Editing a Nanobody Against a Bacterial Carrier Domain

The target was a bacterial carrier domain-containing protein: MSGRDRVEAEVLRVLRAAAPAARAVTPDDRLLEDLGLAPADVTRLAWDIEQALGADIPRDDLASVFTVRALIDLVDQHYDPLTAEPRHGWHM

The starting binder was a nanobody, numbered sequentially like the target: QVQLVESGGGLVQAGGSLRLSCAASGFTSNKREVYWYRQAPGKEREWVAAIIWSDGSTRYADSVKGRFTISRDNAKNTVYLQMNSLKPEDTAVYYCNVLYYLSGPRSKRYWGQGTQVTVSA

This is the structural model for those sequences.
Amino acid sequence: MSGRDRVEAEVLRVLRAAAPAARAVTPDDRLLEDLGLAPADVTRLAWDIEQALGADIPRDDLASVFTVRALIDLVDQHYDPLTAEPRHGWHM
Amino acid sequence: QVQLVESGGGLVQAGGSLRLSCAASGFTSNKREVYWYRQAPGKEREWVAAIIWSDGSTRYADSVKGRFTISRDNAKNTVYLQMNSLKPEDTAVYYCNVLYYLSGPRSKRYWGQGTQVTVSA
């Protein structure tokens, strides 16, 4: 029900924290070309999203993700709001 | 209503070439990303190539880099996968997939029915 909204919020939050401070993050932004993220950065940010949501994102699929919108869609495919639990809401 | 129709599959000898097509209809805009996936018997579906329609940016899986080329024809609303130097390991059903842009961060994903590619030794 609001699982998609939760995914959208968390992906944007993680990307905004990683993006240059003077730059807005929009769904149309390309992860590498517009946000300046290297492929390794995208992998690290996926781990952050997994921890926040309790999702497991297949790493083979990350190579295909071009845009913020595509990342949201990929995460949504692997987020089950009925069973997922955040692994870190805050580090212990 | 959106339809994706793949074509161009068939039987080819190793080292040969095929061109797959994914013809789209029913989209009201050209804001989308188009992907090719493949699935061999008994294996998980795997990503092969992708293109962002608006600017033509492409990505390829490592297993196909240098052999496959994804491209688009805007006038025909069609995406192609040119497959050269085919190997028996490329044998699979190939699926077209579209991530269609909606408002804001929203999107909808569509799948084609698939086209069989068989590469003989």

Nothing was assayed; every structure and every effect on binding is a model's prediction.

The first variant gave the binder tyrosine in place of Arg32 and Pro105, leucine in place of Ile52, and asparagine in place of Arg109. Arg32 had no steady partner; on the target, Pro105 had touched Arg4, Glu8 and Pro27, Ile52 had touched Arg30 and Phe66, and Arg109 had paired with Asp73. Predicted affinity fell sharply relative to the baseline, the best design so far. No reliable pose emerged to implicate any one edit.

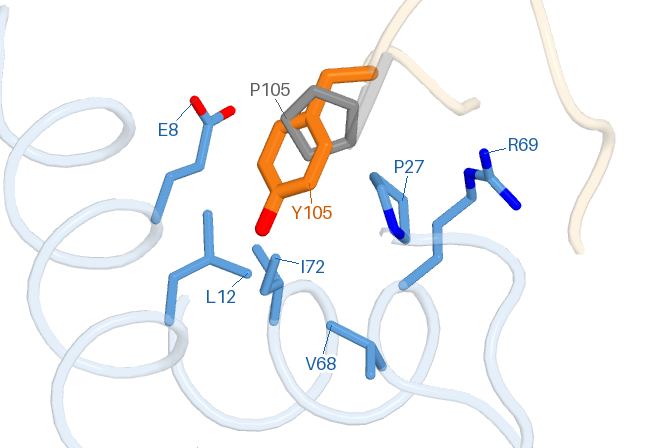
Tyrosine in place of Pro105, overlaid on the earlier pose near target Glu8 and Pro27, with the old side chain gray, the new orange and the target blue. Throughout, dashed lines are the polar contacts of just the one model drawn; only those that persist from model to model count as bonds in the text.

Phenylalanine went in place of binder Glu33, Ser57 and Tyr101, and threonine in place of Arg106. Glu33 had hydrogen-bonded to target Thr67, Ser57 had grazed Arg30 and Phe66, Tyr101 had rested on Arg69, and Arg106 had paired with Asp5 and Glu8. The set greatly impaired modelled binding. Its pose was uncertain, perhaps because polar partners were lost.

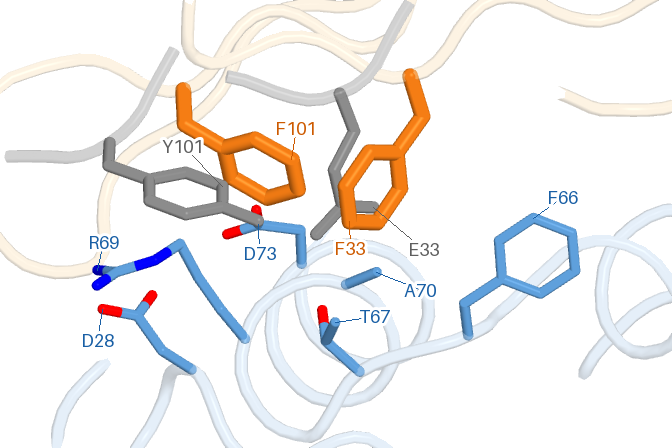
Phenylalanine in place of Glu33 and Tyr101, near target Thr67 and Arg69.

Leucine in place of Ile52 and asparagine in place of Arg109 returned, with serine in place of Asp55 and arginine in place of Ser103. Asp55 had formed a salt bridge with target Arg30; Ser103 had no steady contact. The predicted effect was strongly detrimental, leaving no dependable pose. As in the first variant, the charge facing target Asp73 was gone.

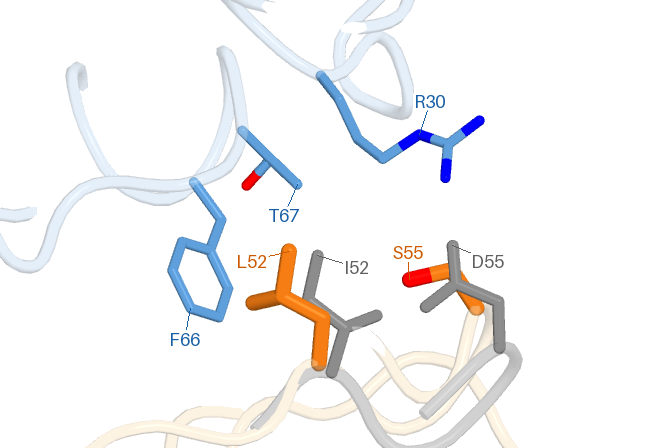
Leucine in place of Ile52 and serine in place of Asp55, overlaid on the earlier pose near target Arg30 and Phe66.

Another variant combined serine in place of Asp55, giving up the bridge to target Arg30, with tyrosine in place of Pro105, the CDR3 residue against target Glu8 and Pro27. The predicted outcome was a gain, and both edits entered the baseline. Ser55 made no steady contact. Tyr105 kept the backbone hydrogen bond to target Arg4, packed against Glu8, Leu12, Thr26, Pro27, Val68 and Ile72, and hydrogen-bonded to the Val25 backbone. A large ring with a polar tip plausibly suited this mostly nonpolar pocket, though neither edit was tested alone.

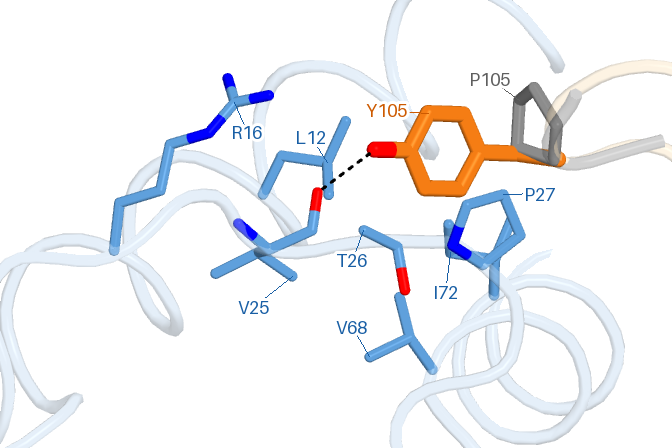
Tyrosine in place of Pro105, among target Leu12, Val25, Pro27 and Ile72.

Aspartate went in place of Ser57, now hydrogen-bonded to target Arg30, and tyrosine in place of Arg106, which paired with target Asp5 and Glu8 but lay near the like-charged Arg4. Predicted affinity decreased. Asp57 bridged to Arg30 but approached the target's negative Glu33. Tyr106 kept the packing on Arg4 and a backbone bond to target Arg69 without the salt bridges, and binder Arg59 left target Leu32. Each edit thus traded one electrostatic advantage for a cost.

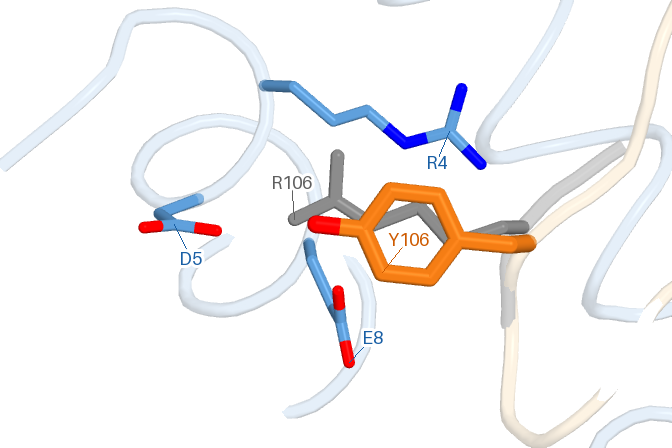
Tyrosine in place of Arg106, near target Arg4, Asp5 and Glu8.

The next edits were asparagine in place of Arg59, alanine in place of Gly104, tryptophan in place of Arg106 and proline in place of Ser107. Arg59 had engaged target Leu32, Glu33, Val65 and Phe66; the others had all contacted target Arg69. Modelled binding suffered badly, and the binder could not be placed reliably. Alanine and proline may have restricted the CDR3 backbone.

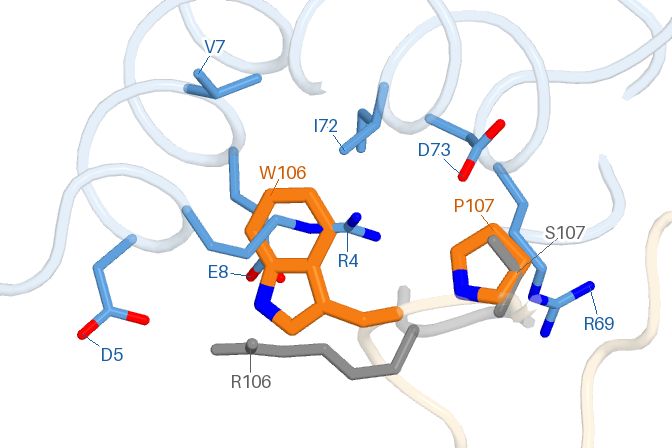
Tryptophan in place of Arg106 and proline in place of Ser107, overlaid on the earlier pose near target Arg4 and Arg69.

Aspartate went in place of binder Glu33, Arg59 and Ser107, and serine in place of Leu99. These had touched target Thr67, Glu33, Arg69, and Ala70 with Asp73, respectively. The effect on computed binding was severely detrimental. No trustworthy pose resulted, but reversing the charge opposite target Glu33 could have caused repulsion.

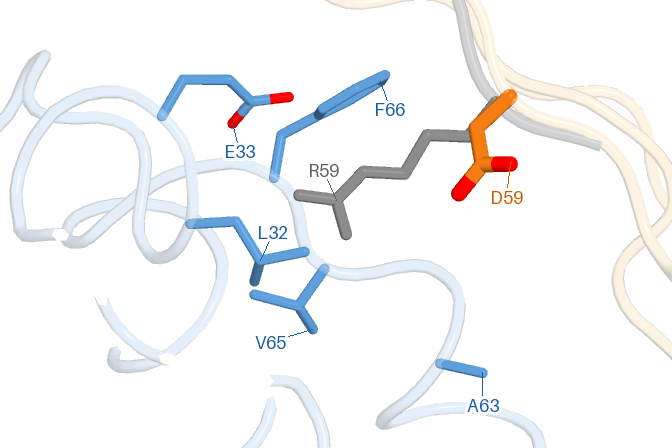
Aspartate in place of Arg59, overlaid on the earlier pose near target Glu33 and Phe66.

A further variant had asparagine in place of Lys31, leucine in place of Ile52, glycine in place of Lys108 and lysine in place of Arg109. Neither original lysine had a steady partner; Ile52 had met target Arg30 and Phe66, and Arg109 target Asp73. The predicted outcome was a heavy loss, with no settled pose. Keeping a positive charge at 109 was not enough in this combination.

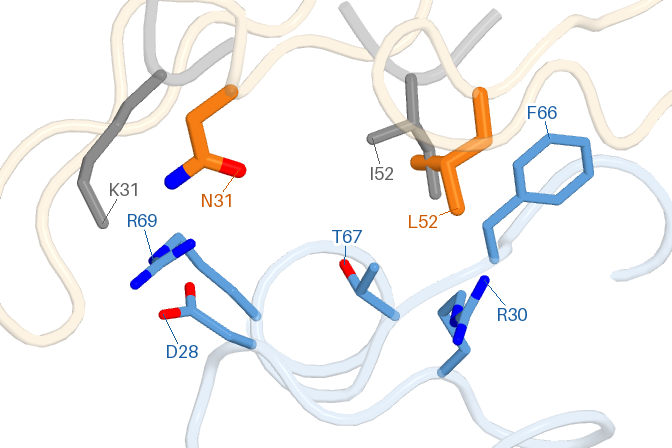
Leucine in place of Ile52 and asparagine in place of Lys31, near target Asp28, Arg30 and Phe66.

Arginine went in place of Ile52, asparagine in place of Ser57 and Ser107, and serine in place of Arg109, altering contacts with target Arg30, Phe66, Arg69 and Asp73. Predicted affinity dropped steeply, and the pose was unresolved. Arg52 may have been repelled by target Arg30, while Asp73 again lost its partner.

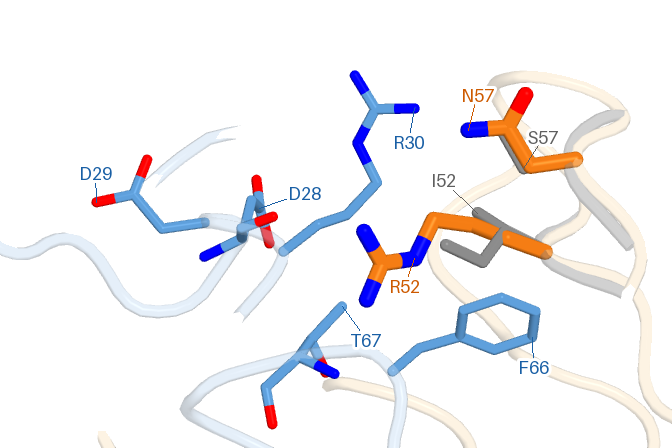
Arginine in place of Ile52 and asparagine in place of Ser57, overlaid on the earlier pose near target Arg30 and Phe66.

Leucine went in place of both Ala50, which lay against target Phe66, and Tyr105, which filled the pocket. The pair greatly weakened modelled binding and gave no credible pose. Leucine may have been too bulky at 50, or too short at 105, where it could not bond to target Val25.

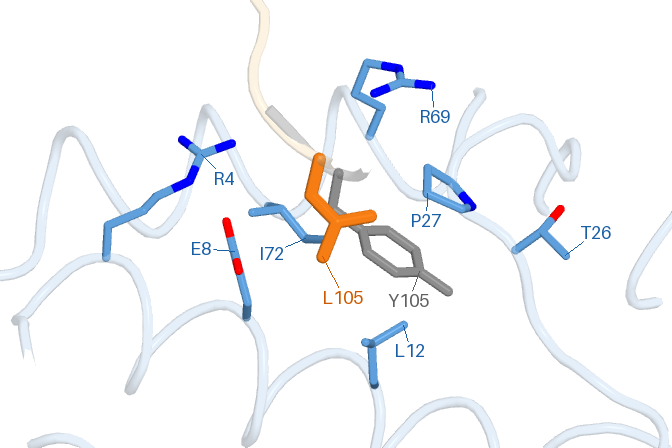
Leucine in place of Tyr105, near target Leu12, Pro27 and Ile72.

Serine in place of Arg59 came with tyrosine in place of Leu99, isoleucine in place of Leu102 and phenylalanine in place of Tyr105. Leu102 had only brushed target Arg69; the others had packed on target Phe66, Ala70 and the pocket, respectively. The predicted effect was highly unfavorable, and docking was uncertain. Phenylalanine lacked the hydroxyl, but the accompanying edits obscured its role.

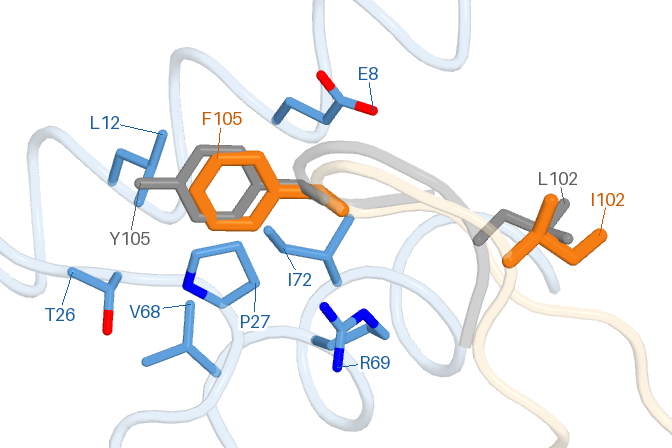
Phenylalanine in place of Tyr105 and isoleucine in place of Leu102, near target Pro27 and Arg69.

Methionine went in place of Tyr35, Arg59 and Tyr105, and tryptophan in place of Ile51. Tyr35 had rested on target Ser64 and Ile51 had skimmed Phe66, while Arg59 and Tyr105 had bonded to the target's backbone. The computed outcome was a large loss, without a firm pose. Methionine probably could not replace those side chains' hydrogen bonds.

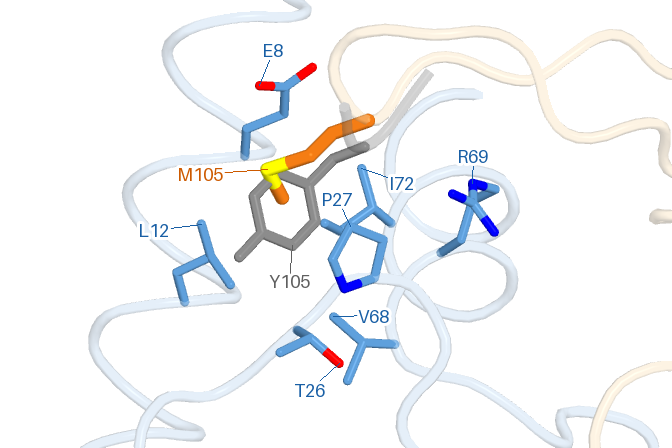
Methionine in place of Tyr105, overlaid on the earlier pose near target Leu12 and Ile72.

Aspartate in place of Ser57 and tyrosine in place of Arg106 returned, joined by leucine in place of Ile52 and proline in place of Ser103. Ile52 and Ser57 had contacted target Arg30, Arg106 had paired with Asp5 and Glu8, and Ser103 had no steady partner. Predicted affinity increased greatly, and all four edits joined the baseline.

Leu52 kept isoleucine's contacts, Pro103 made no steady ones, and Tyr106 lay on target Arg4. Asp57 bridged to Arg30, still near target Glu33, and both it and binder Glu33 now packed on Phe66. Arg59 gained a bond to the target's Ala63 backbone but left Leu32, and Ser107 loosened from Arg69. Since Asp57 and Tyr106 alone had been unfavorable, Leu52, Pro103 or both made the difference, perhaps through better packing or a stiffer CDR3.

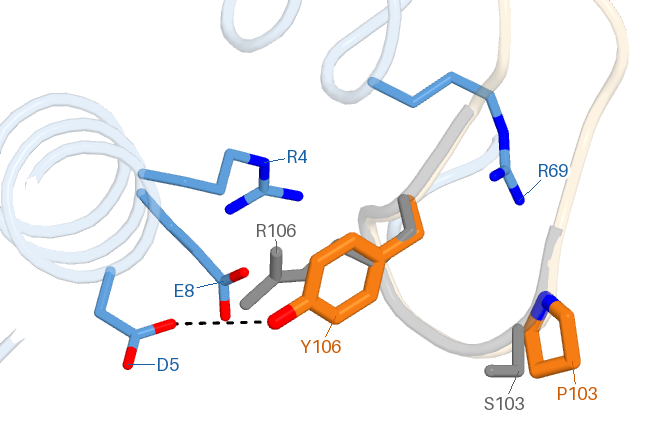
Tyrosine in place of Arg106 and proline in place of Ser103, near target Arg4 and Arg69.

Isoleucine went in place of Leu52, serine in place of Pro103, and glycine in place of Leu102 and Tyr106. Leu52 had touched target Arg30 and Phe66, Pro103 nothing steadily, and the other two had backbone bonds to Arg69. These edits impaired predicted binding. Ile52 added target Thr67 and binder Glu33 bridged to Arg69, but both backbone bonds vanished, as did Tyr35's packing on Ser64. A more flexible loop was a plausible cause.

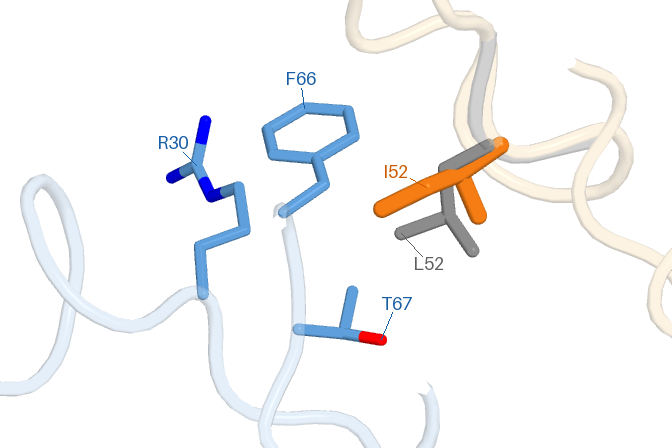
Isoleucine in place of Leu52, near target Arg30, Phe66 and Thr67, with the old binder overlaid on the new pose.

Histidine went in place of Lys31, now paired with target Asp28, and methionine in place of Arg59, which held target Phe66 and the Ala63 and Val65 backbone. The modelled effect was very detrimental, and no convincing pose remained. Both edits removed positive charge facing an acidic target.

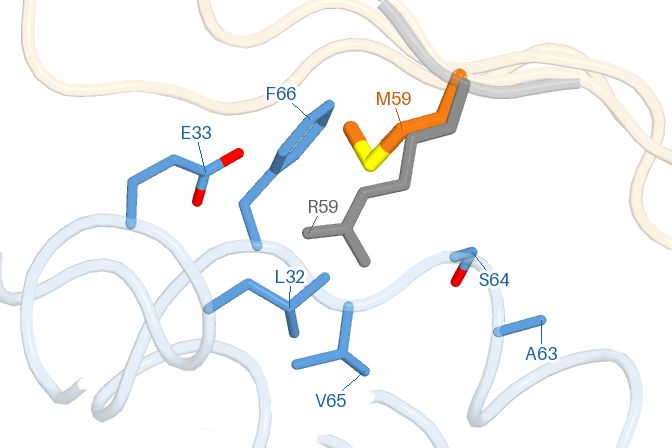
Methionine in place of Arg59, overlaid on the earlier pose near target Ala63, Val65 and Phe66.

Lysine in place of Tyr35 and serine in place of Ala50 changed the residues against target Ser64 and Phe66. The predicted outcome was a major loss. The binder shifted: Lys35 paired with target Glu85 near Arg87, Ser50 grazed His88, and bonds to Thr67 and Arg69 disappeared. The original patch apparently tolerated this more polar pair poorly.

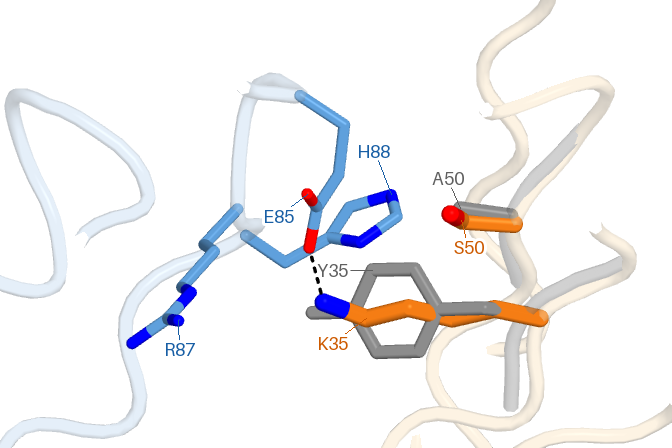
Lysine in place of Tyr35 and serine in place of Ala50, near target Glu85, Arg87 and His88, with the old binder overlaid on the new pose.

Asparagine went in place of Ser55, serine in place of Thr58, phenylalanine in place of Arg59 and leucine in place of Ser107. Only Arg59 had made more than glancing contact. Predicted affinity decreased greatly, with the pose in doubt. Phenylalanine's inability to hydrogen-bond to the target's backbone was a likely contributor.

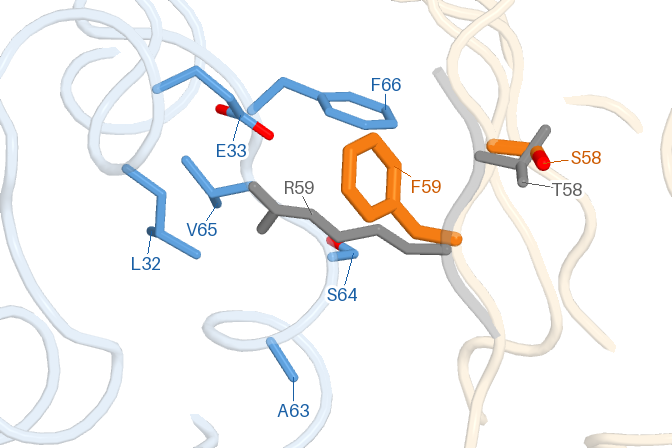
Phenylalanine in place of Arg59 and serine in place of Thr58, overlaid on the earlier pose near target Ala63 and Phe66.

Methionine went in place of Leu52 and Tyr105, serine in place of Asp57, and glutamine in place of Tyr101. Leu52 and Asp57 had met target Arg30 and Phe66, Tyr101 had covered Asp28 and Arg69, and Tyr105 had occupied the pocket. Modelled binding was badly impaired. Met52 kept its contacts and Gln101 hydrogen-bonded to Arg69, but Ser57 lost the salt bridge and Met105 missed target Val25, Thr26 and Val68. Incomplete filling of the pocket probably contributed.

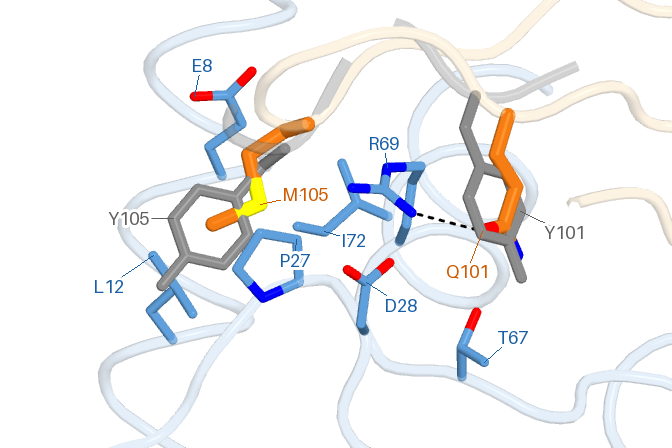
Methionine in place of Tyr105 and glutamine in place of Tyr101, near target Leu12, Pro27 and Arg69.

The best design, predicted to bind far better than the start, carried Leu52, Ser55, Asp57, Pro103, Tyr105 and Tyr106: QVQLVESGGGLVQAGGSLRLSCAASGFTSNKREVYWYRQAPGKEREWVAAILWSSGDTRYADSVKGRFTISRDNAKNTVYLQMNSLKPEDTAVYYCNVLYYLPGYYSKRYWGQGTQVTVSA

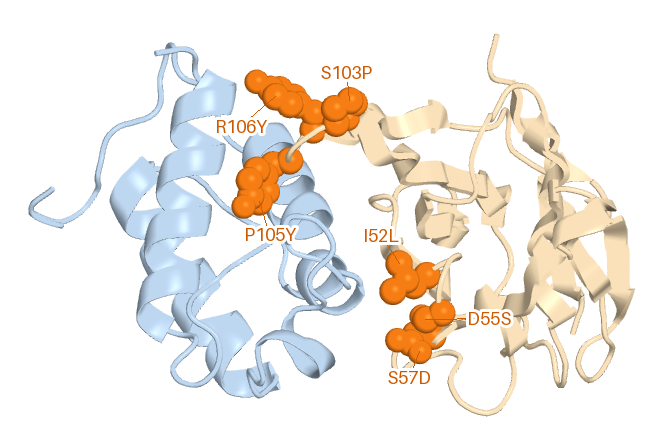
The final complex, with the target pale blue, the binder pale orange and the changed side chains as orange spheres.

The predictions favored tyrosine at binder position 105, filling the pocket around target Leu12, Pro27, Val68 and Ile72 and bonding to the Val25 backbone. They favored surrounding target Phe66 with a small Ala50, a nonpolar Leu52 and Arg59, whose long side chain could also reach the target's backbone. Asp57 opposite target Arg30 and Tyr106 against Arg4 were favored only alongside Leu52 and Pro103. The best design also kept Tyr35 on target Ser64, binder Glu33 on Thr67, Lys31 paired with Asp28, Arg109 paired with Asp73, and CDR3 backbone bonds to Arg69. The predictions argued against replacing Arg59, Tyr105 or Arg109, adding glycines to CDR3, or making positions 35 and 50 more polar, although every such edit was tested in combination with others.